# Editing a minibinder against pyridoxamine 5'-phosphate oxidase

Our target is a pyridoxamine 5'-phosphate oxidase from Actinomycetes.

Here is its sequence: MDTASAPTGPAAAGELTSEECWERLARHELGRLAYRLVDEVHLVPINYVVDGGALLFRTAAGGKLLAAALHSEVALEIDWHDTSSAWSVVARGRLRRLDEREEHRLDAEVRQSWLEGPTYDVVELRPTVVTGRSFQLRARPAELADAD

And here is the 70-residue minibinder we start from: HNNSFEFDFEEFLEFLRRRYPGLSEEFFEYIREAWEEGEGIVNAFFDSLRERLSPGDFREVKDAFFEYLQ

The two are predicted to dock like this:
């Protein structure tokens, strides 16, 4: 039944505010990062943290694929559900490599062991657009949803 | 400067030279012109190449690019 619903005004039913979106981003740590290289769309899981209105994550040094996507538009998605409700958040923006002076923004949560040395890079996604939606999930005995 | 997490166009261009050793330097300069037009953004570079190259040549450069990224 929810296949054709579209927002029709400033805040459609089930639309999350920016604050609600960022609250959810802060409570999660695993997202799906989508980016385009040429005519291919790539989708990879990343572990991120929220810092100062941005999302930070590490990537292995020498990872050329994601490095080629720097400065292009990317999207990160998270979602959640239980038996009665669900929500999703999408953050869109551009990736930037943090220089060595900025890497401390991760130190509090991901203090590197000596085994992780300088072989990792820290990447920032600074969203320019963050949107989210929430849904009610209905229990449906035997697919009665076709009553329309 | 060691930028292990940035796209190195010059390194890619050398990869292309090795992969296609029979092509003239005029071709590689043509590729570089597309890179300059894209102003250091990989997707813009390929958008420019798509307008400049035949579909077959574009596919070859694209395939080499993904091989280089391996």
């Amino acid at each position: 039944m929810d296949t054709a619903s579209a927002p029709t005004g400033p805040a459609a039913a089930g639309e999350l505010t920016s604050e609600e979106c960022w609250e959810r981003l802060a409570r999660h740590e695993l997202g799906r990062l989508a980016y385009r290289l040429v005519d291919e769309v790539h989708l990879v899981p990343i572990n991120y943290v929220v810092d100062g209105g941005a999302l930070l994550f590490r990537t292995a040094a020498g990872g050329k694929l994601l490095a080629a996507a720097l400065h292009s538009e990317v999207a990160l998605e998270i979602d959640w559900h239980d038996t009665s409700s669900a929500w999703s958040v999408v953050a869109r923006g551009r990736l930037r490599r943090l220089d060595e002076r900025e890497e401390h923004r991760l130190d509090a949560e991901v203090r590197q062991s000596w085994l992780e040395g300088p072989t990792y890079d820290v990447v920032e996604l600074r969203p320019t657009v963050v949107t989210g939606r929430s849904f009610q999930l209905r229990a449906r005995p035997a697919e009665l949803a076709d009553a329309d | 400067h060691n930028n292990s997490f940035e796209f190195d166009f010059e390194e890619f261009l050398e990869f292309l030279r090795r992969r296609y050793p029979g092509l003239s330097e005029e071709f590689f300069e043509y590729i570089r012109e597309a890179w300059e037009e894209g102003e250091g953004i990989v997707n813009a570079f390929f958008d420019s190449l798509r307008e400049r190259l035949s579909p077959g040549d574009f596919r070859e450069v694209k395939d080499a690019f993904f091989e280089y990224l391996q």

The site on the target includes two strands and their connecting loop, from Arg36 to His42, and a short helix from Lys64 to Ala68. Nearby lie His71, Ser72 and Arg97. All the structures and binding effects we discuss are computed, and none has been measured.

Each variant is made from the best design so far, which we call the parent sequence, and compared with it.

## N3H

We begin in the binder's opening loop, where Asn3, with no lasting target contact, becomes histidine. Predicted binding is about the same. Histidine finds no partner either, which probably explains the result, and we keep asparagine.

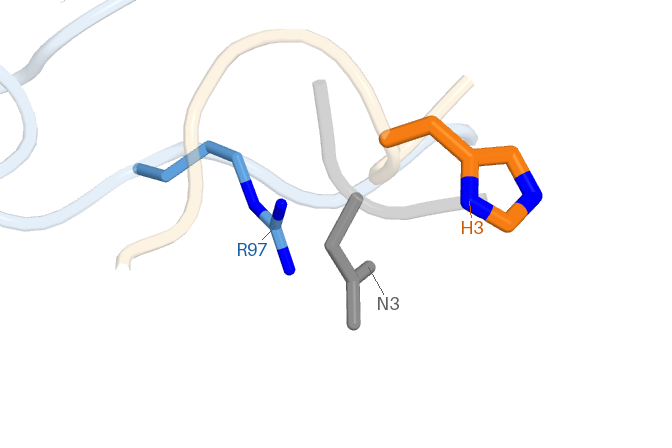
N3H near target Arg97, with the old side chain in gray, the new one in orange and the target in blue. Only one of the repeated predictions is pictured each time, with dashes for its possible hydrogen bonds; only those that persist from model to model count as bonds in the text.

## Y68H

In helix 4, binder Tyr68 rests against target Lys64 and hydrogen-bonds to it through the backbone. Putting histidine here is expected to help, and the edit joins the parent sequence.

His68 only grazes Lys64, while two salt bridges appear elsewhere: binder Glu6 with target Arg97, and binder Asp47 with target Arg36. Perhaps the smaller ring lets the binder settle differently.

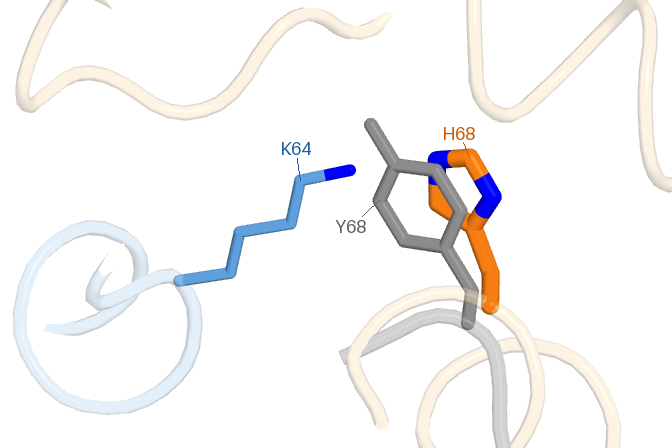
Y68H beside target Lys64.

## N43D

Now we give binder Asn43, in helix 3, a negative charge by making it aspartate. The asparagine leans on target Arg36 and hydrogen-bonds to Ser72 and the backbone of Arg36 and Val38. This variant is predicted to bind far worse.

Asp43 trades the backbone bond to Arg36 for a salt bridge. Among other rearrangements, binder Asp47 loses its own bridge to that arginine, and binder Lys62 switches from target Asp39 to Glu40. An amide can donate hydrogen bonds and a carboxylate cannot, which is the likely problem.

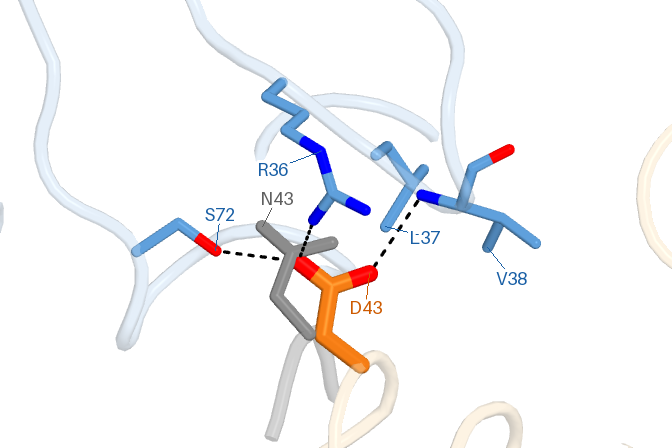
N43D with target Arg36, Leu37, Val38 and Ser72.

## F46Q

One turn along, binder Phe46 lies against target Val38. We replace it with glutamine, and by the model the design is much less likely to bind. No reliable pose emerges, so we can only infer that a polar amide is a poor partner for the hydrophobic valine.

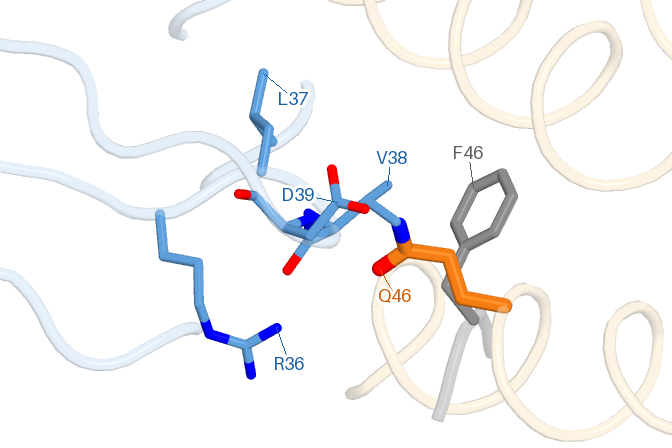
F46Q laid onto the parent's pose, with target Arg36, Leu37, Val38 and Asp39.

## K62F

Binder Lys62, in helix 4, touches target Val38 and pairs its charge with Asp39. Changing it to phenylalanine is expected to hurt a great deal. The binder can no longer be placed with confidence. A ring cannot form the salt bridge, and may fit poorly where a flexible chain lay.

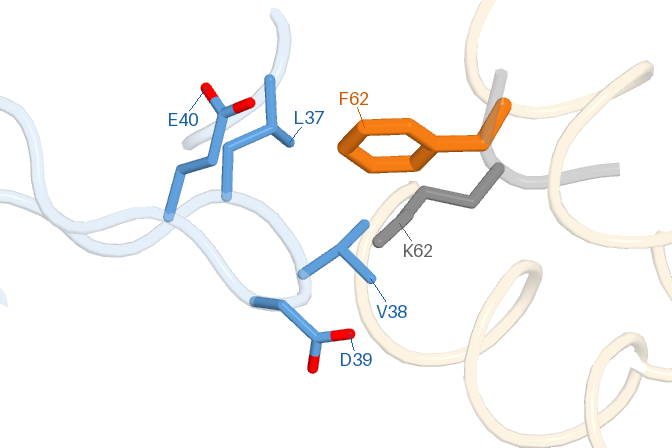
K62F with target Leu37, Val38, Asp39 and Glu40.

## E6L+L69V

Here we have two edits. Binder Glu6, the loop residue paired with target Arg97, becomes leucine, and Leu69, which meets target Lys64 and Leu65 from helix 4, becomes valine. The variant is far inferior by the score.

Leu6 has no stable contact, and Val69 hardly reaches Lys64. The pose shifts, and binder Phe5 loses target Thr59, Asp121 and Val123. Valine may be too short, but we cannot separate the two edits.

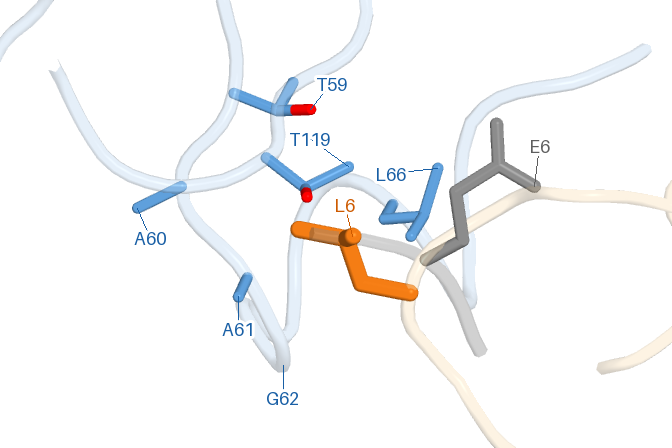
E6L, with the old binder laid onto the new pose, near target Thr59, Ala60, Ala61, Gly62, Leu66 and Thr119.

## F66R

Next, arginine replaces binder Phe66, a helix 4 residue nestled among target Leu37, Val38, Glu40 and Leu65. The design is predicted to bind much more weakly, and its pose is uncertain. You might imagine arginine pairing with Glu40, but the other three neighbors are hydrophobic, and burying a charge among them is probably costly.

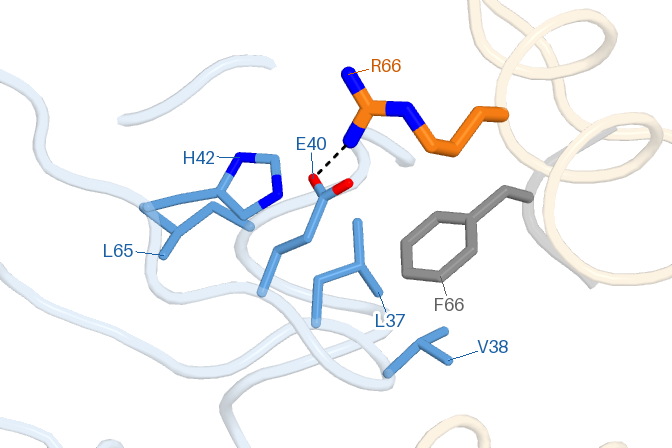
F66R with target Leu37, Val38, Glu40, His42 and Leu65.

## I41D+K62E

This variant adds two acids. Aspartate replaces binder Ile41, a loop residue touching target His71, and glutamate replaces Lys62, the partner of target Val38 and Asp39. Together they are expected to hurt badly.

We get no dependable pose. Glu62 could repel Asp39, and like phenylalanine it removes the positive charge, though Asp41 may share the blame.

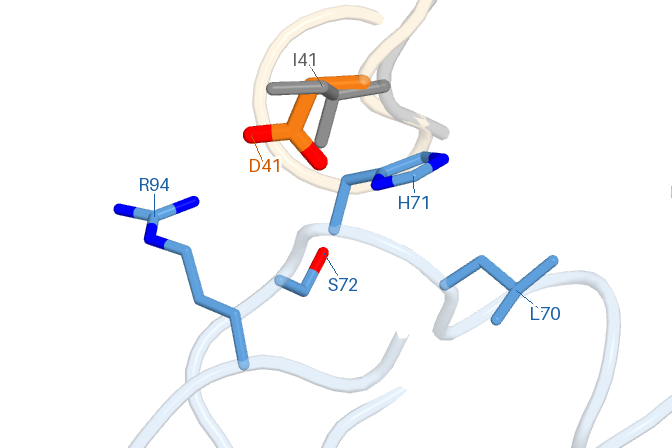
I41D, with the variant laid onto the parent's pose, near target Leu70, His71, Ser72 and Arg94.

## I41L

What if binder Ile41, against target His71, becomes leucine? The score is essentially unchanged, so isoleucine stays.

Leucine keeps that contact, presumably because it is similar in size and character. Notice that two salt bridges disappear at no evident cost: binder Asp47 with target Arg36, and binder Arg50 with target Asp39.

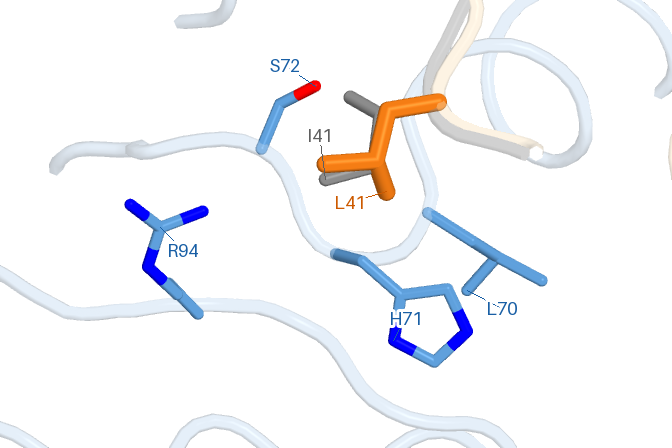
I41L with target Leu70, His71, Ser72 and Arg94.

## E6G

We return to binder Glu6 and its bridge to target Arg97, this time substituting glycine. The variant is predicted to bind about as well, and the parent sequence stands.

Gly6 gives up the bridge and just brushes target Ala67 and Leu70. The bridge therefore seems dispensable, and its loss alone is unlikely to explain E6L+L69V.

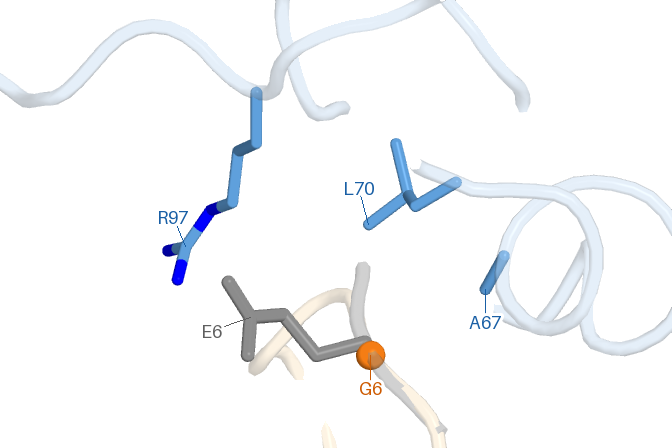
E6G near target Ala67, Leu70 and Arg97.

## F45M

Binder Phe45 sits in helix 3 with no persistent target contact. With methionine in its place, the design is predicted to bind more tightly, and we carry the edit forward.

Met45 does not engage the target either, so the contacts offer no explanation. A flexible side chain might ease packing within the binder.

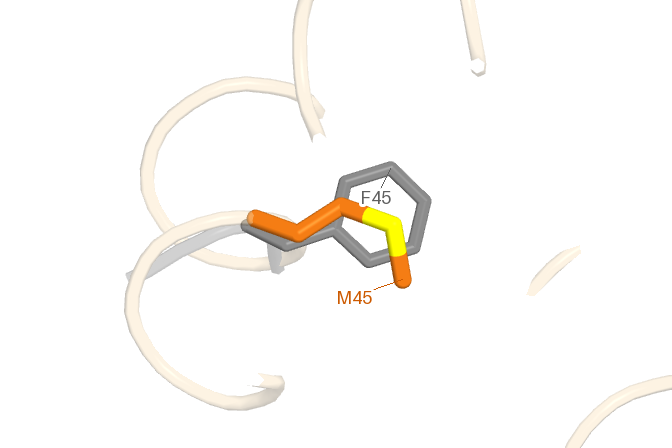
F45M, with no target residue close enough to draw.

## N43D with Met45 in place

In the new parent sequence, binder Asn43 still hydrogen-bonds to target Arg36, Val38 and Ser72. We make it aspartate, and by the model the variant is far less likely to bind. This time there is no trustworthy pose at all. The missing hydrogen-bond donor is again a plausible cause.

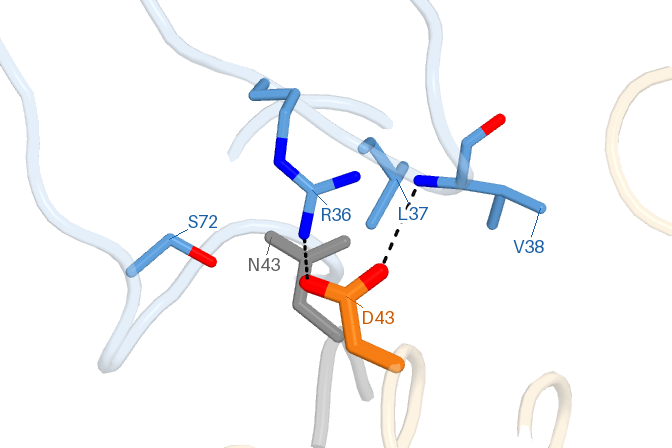
N43D beside target Arg36, Leu37, Val38 and Ser72.

## V42Y

Next door in helix 3, binder Val42 touches target Ala68. Swapping it for tyrosine gives a design predicted to bind much worse. The model settles on no convincing arrangement, and a reasonable guess is that the large ring has no room against the target's helix.

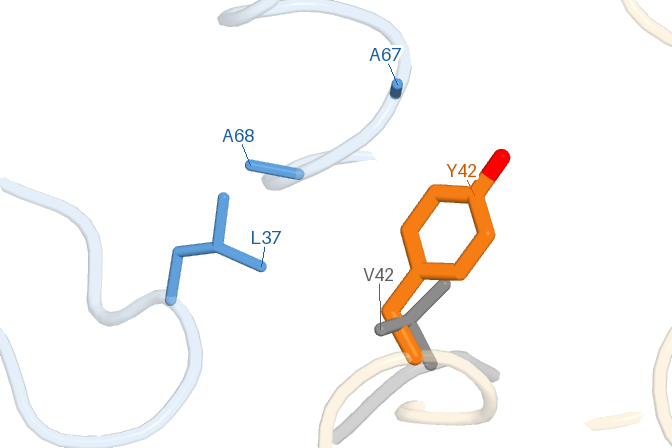
V42Y with target Leu37, Ala67 and Ala68.

## F27V+F65L

Two binder phenylalanines change together. Phe27, in helix 2 with no regular target contact, becomes valine. Phe65, in helix 4 against target Leu37, Val38 and Ala68, becomes leucine. The pair is superior by the score, and both edits enter the parent sequence.

Val27 stays clear of the target, and binder Leu65 retains only Leu37. These contacts do not explain the gain. The helices may fit together better, but neither edit can be credited alone.

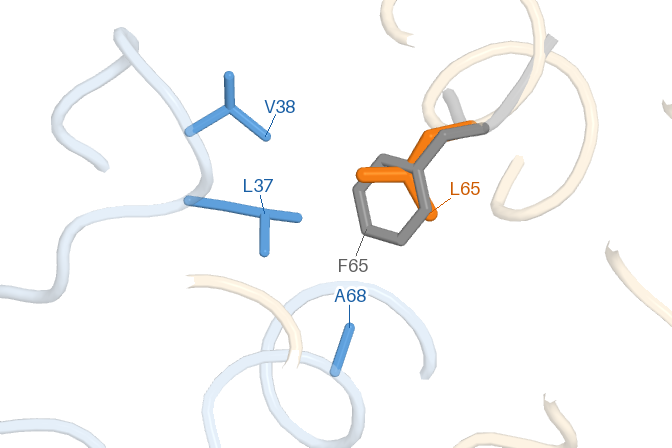
F65L with target Leu37, Val38 and Ala68.

## F46L

Now leucine replaces binder Phe46, the helix 3 ring on target Val38. This edit is expected to hurt severely.

Leu46 still reaches Val38, while target Leu37 loses contact with binder Leu65 and gains it with Asn43. Taken with F46Q, this suggests that hydrophobicity is not enough, and that the ring's size or shape matters.

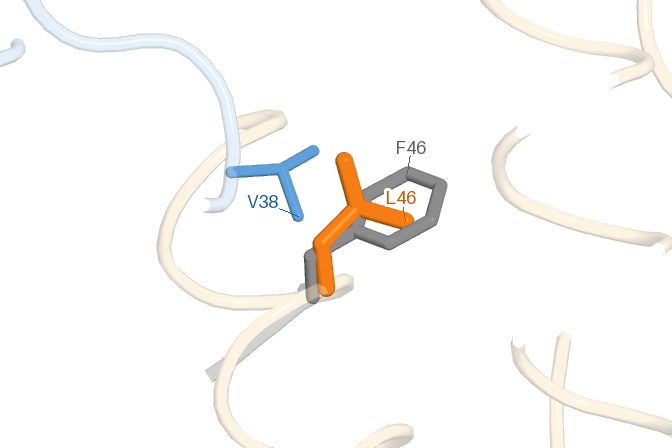
F46L beside target Val38.

## N43A

We trim binder Asn43 to alanine, removing the amide that bonds to target Ser72 and the backbone of Arg36 and Val38. The variant is predicted to bind far more weakly, with no well-defined pose. A methyl group makes none of those bonds, so alanine and aspartate both point to a need for the amide.

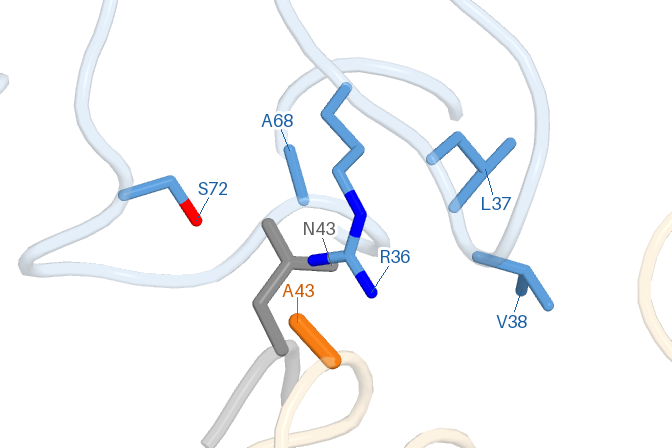
N43A with target Arg36, Leu37, Val38, Ala68 and Ser72.

## F27V+F45M+F65L+Y68H

Our best design carries these four edits and is predicted to bind far better than the start, with a confidently modelled interface.

Its sequence is: HNNSFEFDFEEFLEFLRRRYPGLSEEVFEYIREAWEEGEGIVNAMFDSLRERLSPGDFREVKDALFEHLQ

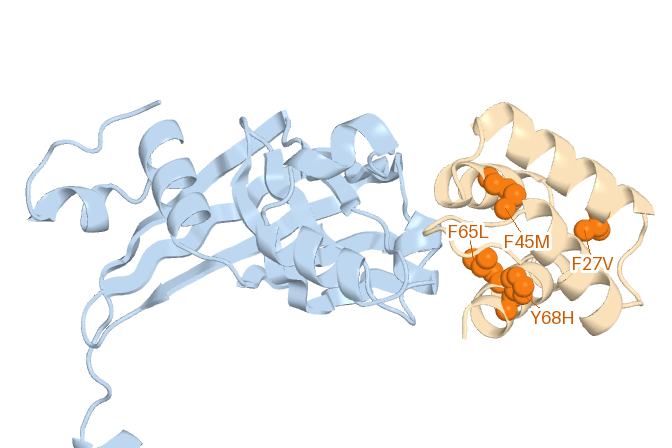
The whole final complex, with the target in pale blue, the binder in pale orange and side chains that differ from the start as orange spheres.

So what does this target want? The predictions favor a binder that surrounds target Leu37 and Val38. That means an amide at binder position 43 to meet the target's backbone, phenylalanines at 46 and 66, and a lysine at 62 that touches Val38 while pairing with Asp39.

Against the target's helix, they favor a compact valine at 42 and, less certainly, leucine at 69. Binder Phe5, Phe7 and Phe58 also line the interface, though no variant tests them. Position 41 accepts isoleucine or leucine, and positions 3 and 6 each tolerate a substitution. Histidine at 68, methionine at 45 and the Val27 and Leu65 pair are preferred to the larger aromatics they replace.

The predictions argue against removing or charging the amide at 43, losing the ring at 46, crowding 42, putting a charge at 66 or giving up the lysine at 62.